Scientist: How does a nanobody grip a site where exposed strand backbone and hydrophobic side chains lie among acidic groups and an arginine? The target is a bulb-type lectin domain-containing protein from Flavobacteriaceae.

Target sequence: MECVEINPAGNFDSWESTKLWELQKKPISDSLGQKLLFENGNVRVWEVVLLPNERLPFRKSNADCCWISMTRGLAISRANNGKITLIRLKKGDTTFWQSENDPTIFDLENIGEQLLLFHIMEFKSVGTESARFEGNHF

Starting nanobody: QVQLQESGGGLVQAGGSLRLSCAGSGRTSSLFLMAWFRQAPGKEREFVSSIFLDDGTTVYRDSVKGRFTIARDNAANAVYLQMNSLKPEDTAVYYCAAAYKNSTLDYWGQGTQVTVSS

This is the structural model for those sequences.
């Protein structure tokens, strides 16, 4: 997974106004994905499917999680601290996010021409920590 | 170390066109992404467009889609921004920036002024 920060933390003036309004005004989901595929006492497994130009609206992560990209593609992610990250994905890219005391609120937008498909493993824990989207693996 | 130099800025009437160039020198062979940013007076710097140097994939800010085109010339270690249908709100200093893989945009040019008169 290849990531480039294209907007630094703290810089909200450069944001498109529609995204800033959503972050400030709309309820923020606790669901990491769109569809719950599996759940037991230890984990939830989510699916995210984004067609070109589709967007996963702002949500928060309260637990450690692992994102697995099932497709190649191109995405942009905005975070509640103002950071905007450009993300290029390869099939099988796997990213672990450790939760933090303050949950990260983030979106994900498919800015490429191919379908994006993610599986997300959410690890149930007693802590309330935020997660960050980070590049690694190959 | 990478050095970036922008050129092609100027004064143009609304509806007109300009072509910006950014020439890179130094350790350019492992650069991953080159991008254009702009900063209007009293505003923070904002993303305009980028191009991935390995596969040529392009990204545009929504407000410039269809009007601006980014292109690369790998042989010249350069990128270009063709700006058509210019509007007064496009008035800004335009900066070229570059990044290595999995990094921030660490390399910046000095900027070139674009002024669009009504």
């Amino acid at each position: 997974m290849e990531c480039v920060e294209i907007n630094p933390a703290g810089n909200f003036d450069s944001w498109e106004s529609t995204k800033l309004w959503e972050l400030q005004k709309k309820p923020i989901s606790d669901s990491l994905g769109q569809k719950l595929l599996f759940e037991n006492g230890n984990v939830r497994v989510w699916e995210v499917v984004l067609l070109p130009n589709e967007r996963l609206p702002f949500r928060k992560s309260n637990a450690d999680c692992c994102w697995i990209s099932m497709t190649r593609g191109l995405a942009i992610s905005r975070a509640n601290n103002g950071k905007i990250t450009l993300i290029r994905l390869k099939k099988g890219d796997t990213t672990f996010w450790q939760s933090e005391n303050d949950p990260t609120i983030f979106d994900l937008e498919n800015i490429g021409e191919q379908l994006l498909l993610f599986h997300i493993m959410e690890f149930k824990s007693v802590g309330t920590e935020s997660a960050r989207f980070e590049g690694n693996h190959f | 170390q990478v050095q970036l130099q922008e050129s092609g800025g100027g004064l143009v009437q609304a509806g007109g066109s300009l072509r910006l160039s950014c020439a890179g020198s130094g350790r350019t062979s492992s650069l991953f992404l080159m991008a254009w940013f702009r900063q209007a007076p009293g505003k923070e710097r904002e993303f305009v467009s980028s191009i991935f140097l390995d596969d040529g994939t392009t990204v545009y800010r929504d407000s410039v889609k269809g009007r601006f085109t980014i292109a690369r010339d790998n042989a010249a270690n350069a990128v270009y921004l063709q700006m058509n249908s210019l509007k007064p709100e496009d008035t800004a200093v335009y900066y070229c920036a570059a990044a290595y893989k999995n990094s921030t945009l660490d390399y910046w040019g000095q900027g070139t002024q674009v002024t669009v008169s009504s």

Colleague: It has to cover nonpolar surface while satisfying the polar groups it buries. The structures, and the effect of each change on binding, are computed rather than measured. Numbering is sequential along each chain, not an antibody scheme, and residues are the nanobody's unless I assign them to the target. Each variant is compared with its parent, the best design so far.

Scientist: What does F32T+D55Y do, in CDR1 and CDR2?

Colleague: Predicted binding is greatly reduced. In the parent, Phe32 rests against target Glu2, Val4 and Arg88, and Asp55 forms a salt bridge with that arginine. The variant cannot be placed reliably. Losing the ring, the charge or both could be responsible.

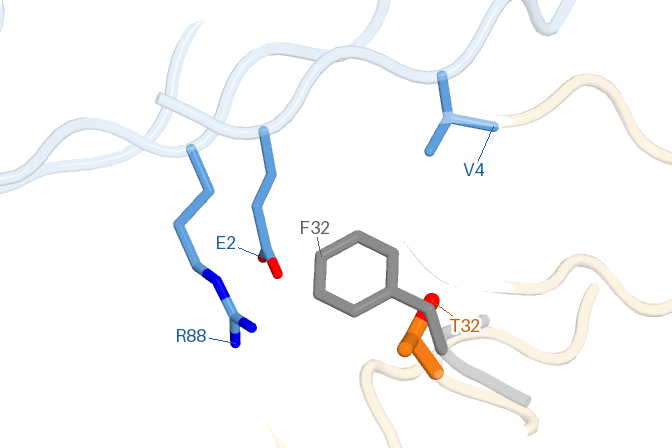
F32T beside target Glu2, Val4 and Arg88, with the old side chain gray, the new one orange and the target residues blue. Here and below, any dashes link polar atoms that lie close in one sampled model; the text follows the consensus of the predictions, so the two can differ.

Scientist: And F32Y+T57Y, in the same loops?

Colleague: This also sharply reduces predicted binding. Tyr32 keeps the ring's contacts and adds hydrogen bonds to target Glu2 and Arg88. Where Thr57 only grazes target Leu74, Tyr57 lies against target Leu74 and Glu113 and hydrogen-bonds to the target's Ile111 backbone. These added contacts don't explain the loss.

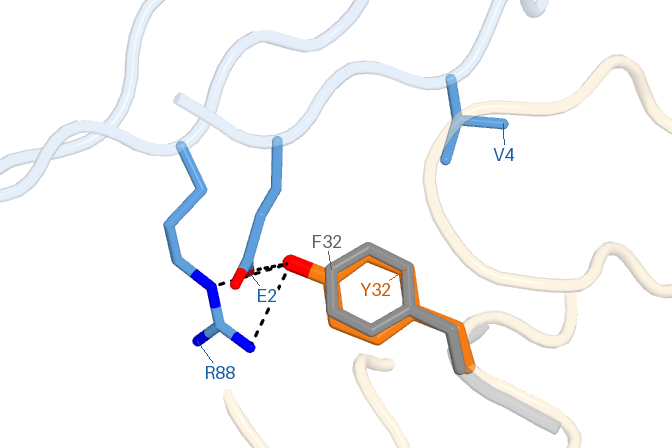
F32Y with target Glu2, Val4 and Arg88.

Scientist: What about F52E+S103W, in CDR2 and CDR3?

Colleague: Predicted binding is much reduced, and no dependable pose emerges. The parent's Phe52 covers target Leu74, Leu86 and Arg88, while Ser103 skims target Cys3, Val4 and Glu5. A carboxylate probably suits the leucines poorly, and tryptophan may crowd the strand.

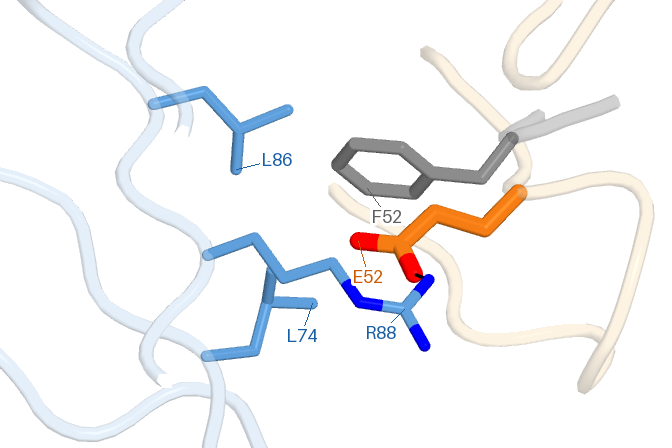
F52E with target Leu74, Leu86 and Arg88.

Scientist: How does Y100R+K101V fare in CDR3?

Colleague: Predicted binding is improved, making this the parent. Val101 still touches target Glu2, without lysine's salt bridge. Arg100 brushes target Val4, whereas Tyr100 has no steady partner. Asn102 gains a backbone-to-backbone hydrogen bond with target Cys3, although Phe52 lets go of target Leu86 and Leu105 of target Val4. Valine favors extended backbone, so it may help the loop pair with the strand, but neither change is tested alone.

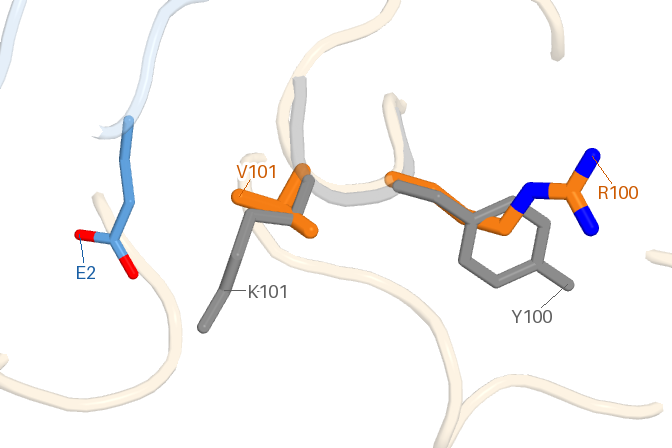
Y100R+K101V with target Glu2.

Scientist: What comes of S30I+T58A+T104A, one change in each CDR?

Colleague: It improves predicted binding, and all three changes carry forward. Positions 30 and 58 have no stable target contact before or after, and Ala104 sits against target Glu5 as threonine does. The contacts leave this gain unexplained.

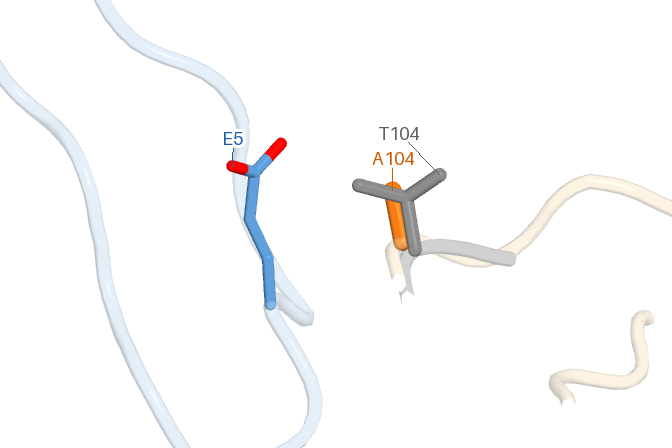
T104A with target Glu5.

Scientist: And D54S+S103N, in CDR2 and CDR3?

Colleague: Predicted binding is strongly reduced. Ser54 removes a charge near target Glu2, but trades the salt bridge with target Arg88 for a hydrogen bond. Asn103 loses the backbone pairing that Ser103 now makes with target Glu5, and Ala104 slips off that residue. Either weakened attachment could matter.

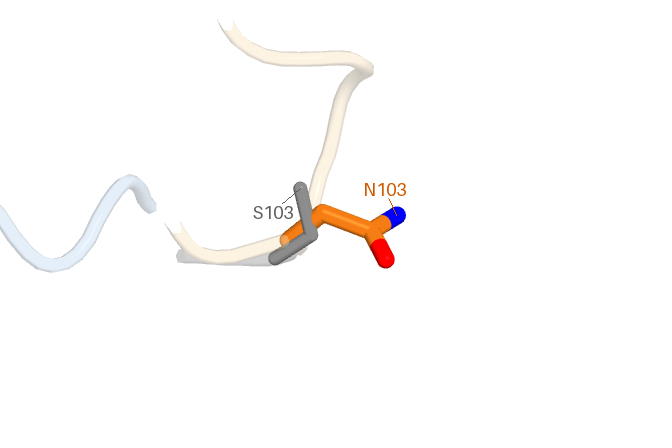
S103N, with no target residue near enough to draw.

Scientist: What happens with S50D+T57G+L105T, in those same loops?

Colleague: There is a large reduction in predicted binding, with no trustworthy pose. In the parent, Ser50 and Thr57 lightly touch target Leu86 and Leu74, respectively, and Leu105 meets target Ile6. Charge beside a leucine, a looser CDR2 and lost hydrophobic cover are all plausible costs.

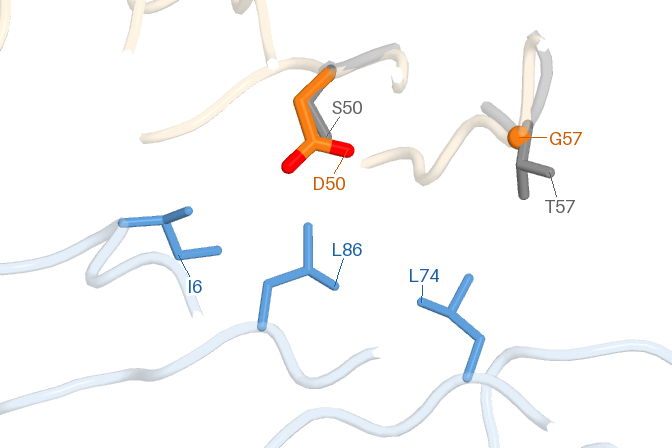
S50D+T57G laid onto the parent's pose, with target Ile6, Leu74 and Leu86.

Scientist: How about S103G+A104L?

Colleague: Predicted binding is reduced. Leu104 contacts target Glu5 just as alanine does, gaining no new partner, while Gly103 loses the backbone hydrogen bond to it. Glycine's flexibility or leucine's bulk may unsettle the pairing.

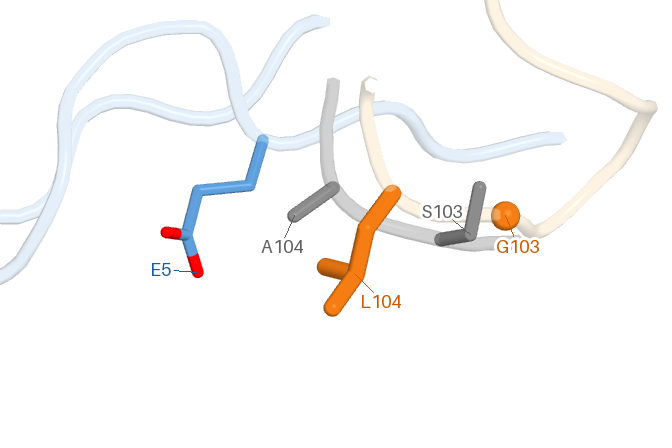
S103G+A104L with target Glu5.

Scientist: What does D54T+R100K give?

Colleague: Greatly reduced predicted binding. Lys100 only skims target Val4, like arginine before it. Thr54 hydrogen-bonds to target Arg88 in place of the salt bridge. Both variants that neutralize Asp54 fare badly, suggesting its charge matters, although each carries a second change.

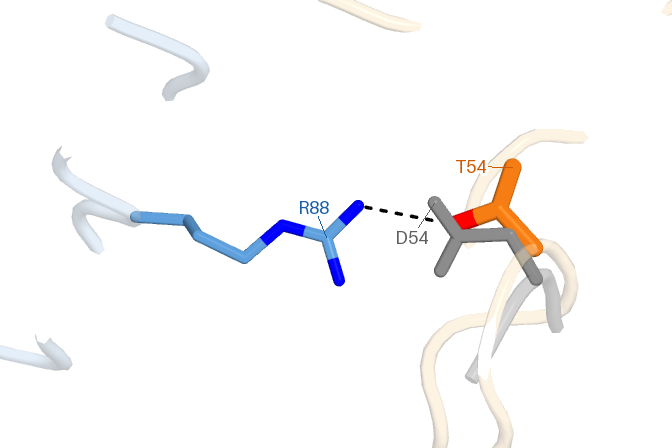
D54T with target Arg88.

Scientist: And F52Q+T57I, both in CDR2?

Colleague: Predicted binding is steeply reduced. Gln52 hydrogen-bonds to target Arg88 but gives up the ring's packing against target Leu74, Leu86 and Arg88. Ile57 reaches target Leu74, yet Val59 loses target Leu86 and Leu33 loses target Val4. A polar amide seems a poor substitute for a ring over this patch.

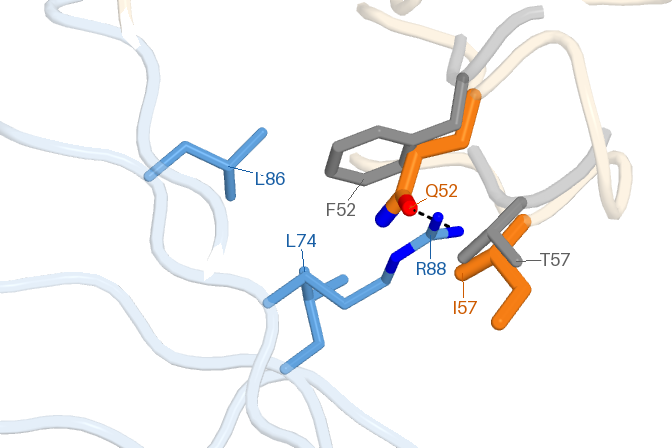
F52Q+T57I with target Leu74, Leu86 and Arg88.

Scientist: Where does S103H+L105F come out?

Colleague: Predicted binding is essentially unchanged, so the parent stays. His103 loses the backbone bond to target Glu5, and Ala99 and Ala104 lose their contacts with target Val4 and Glu5. However, Phe105 spans target Val4 and Ile6, where leucine meets only the latter. That may compensate, and the bond at position 103 is evidently not indispensable.

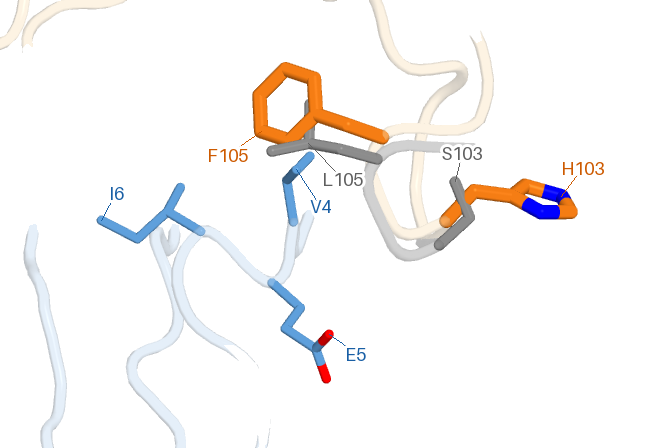
S103H+L105F with target Val4, Glu5 and Ile6.

Scientist: What about V101I+N102T?

Colleague: That reduces predicted binding. Ile101 hardly reaches target Glu2, which valine rests against. Thr102 loses both of asparagine's hydrogen bonds to the target's Cys3 backbone, and Leu33 and Ala99 come off target Val4. This stretch appears to need a close fit that even similar side chains can disturb.

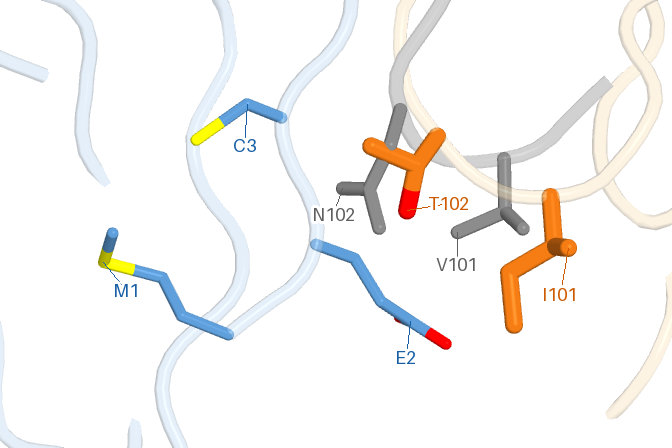
V101I+N102T with target Met1, Glu2 and Cys3.

Scientist: And M34R+L105V, in CDR1 and CDR3?

Colleague: Predicted binding is improved, and this becomes the parent. Neither residue at position 34 steadily contacts the target. Val105 exchanges leucine's contact with target Ile6 for a backbone-to-backbone hydrogen bond with target Glu5. Framework Glu44 gains a backbone hydrogen bond to target Asp13, and close approaches of like charges at Glu44 and Asp54 disappear, though Phe52 leaves target Arg88. Longer strand pairing is a plausible cause, but Arg34 could contribute indirectly.

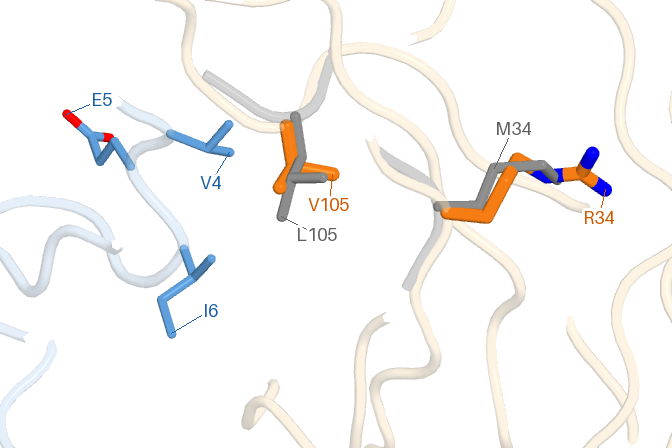
M34R+L105V with target Val4, Glu5 and Ile6.

Scientist: How does F32D+F52S+A99I fare, across the three CDRs?

Colleague: Predicted binding is severely reduced, and the pose is uncertain. The variant removes the rings covering target Glu2, Val4, Arg88 and Leu74, and enlarges Ala99, which already touches target Val4. Lost nonpolar surface or crowding could account for it.

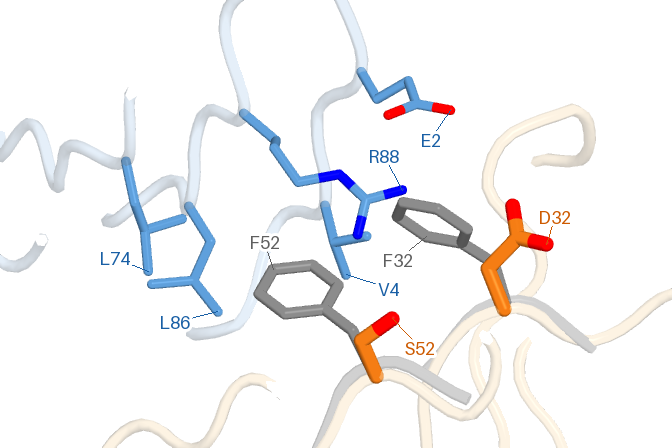
F32D+F52S laid onto the parent's pose, with target Glu2, Val4, Leu74, Leu86 and Arg88.

Scientist: What does F32Y+F52Y do?

Colleague: Predicted binding is reduced. Tyr52 extends its contacts from target Leu74 to target Leu86 and Arg88, but Tyr32 keeps none of phenylalanine's steady contacts. The new backbone bonds at Val105 and Glu44 also vanish. Both Tyr32 variants lose ground despite different contacts, so a hydroxyl may be costly there, though neither isolates it.

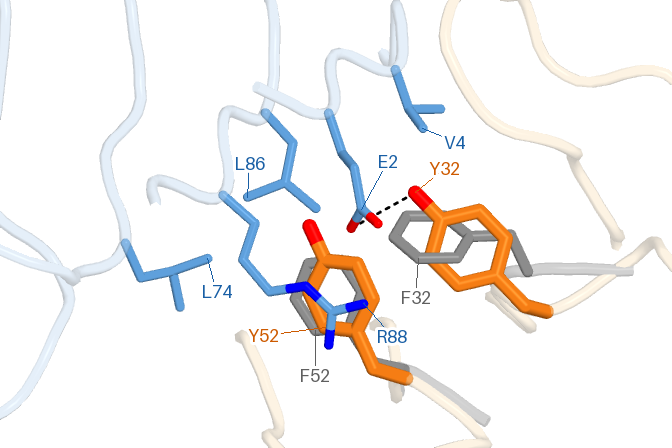
F32Y+F52Y with target Glu2, Val4, Leu74, Leu86 and Arg88.

Scientist: And F52E+A104N?

Colleague: Predicted binding is greatly reduced, with no reliable placement. The parent's Phe52 lies against target Leu74 and Ala104 against target Glu5. Both Glu52 variants lack a dependable pose, which suggests a mismatch between charge and leucine patch, without clearing Asn104.

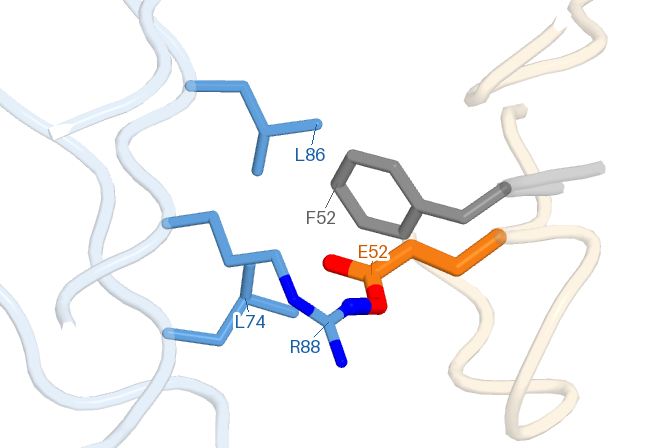
F52E with target Leu74, Leu86 and Arg88.

Scientist: Which design is best overall?

Colleague: The one carrying S30I+M34R+T58A+Y100R+K101V+T104A+L105V. Its predicted binding is greatly improved over the start, and its interface is modelled with confidence.

Final sequence: QVQLQESGGGLVQAGGSLRLSCAGSGRTSILFLRAWFRQAPGKEREFVSSIFLDDGTAVYRDSVKGRFTIARDNAANAVYLQMNSLKPEDTAVYYCAAARVNSAVDYWGQGTQVTVSS

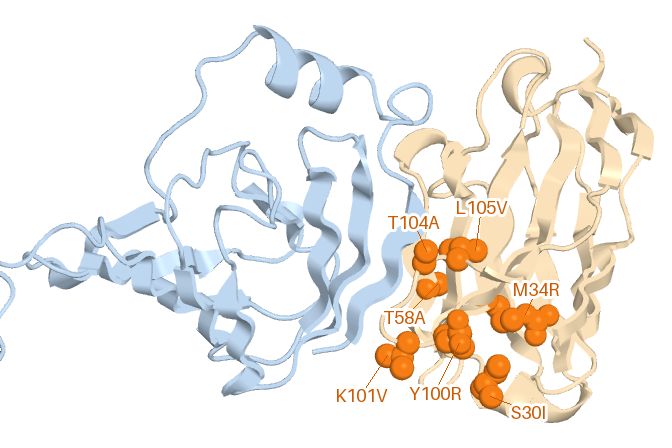
The whole final complex, with the target pale blue, the binder pale orange and side chains that differ from the start as orange spheres.

Scientist: So what does this target want from a binder?

Colleague: The predictions favor a CDR3 that pairs with the target's N-terminal strand: Asn102 bonded to the backbone of target Cys3, and Ser103 and Val105 to that of target Glu5, alongside compact Ala99, Val101 and Ala104. They favor phenylalanine at 32, over target Glu2, Val4 and Arg88, and at 52, over target Leu74, with acidic Asp54 and Asp55 meeting target Arg88.

Val59 covers target Leu86 and Ile111, framework Phe37 and Phe47 cover target Ile6, and polar residues 44 to 46, 61 and 62 meet the target loop from Asn11 to Glu16, though no variant changes these positions.

Because the changes come in groups, individual preferences remain inferences. Still, the predictions argue against small or polar replacements for the two CDR phenylalanines, neutralizing the aspartates, and loosening the strand pairing without compensation. Extra contacts alone do not ensure improved predicted binding.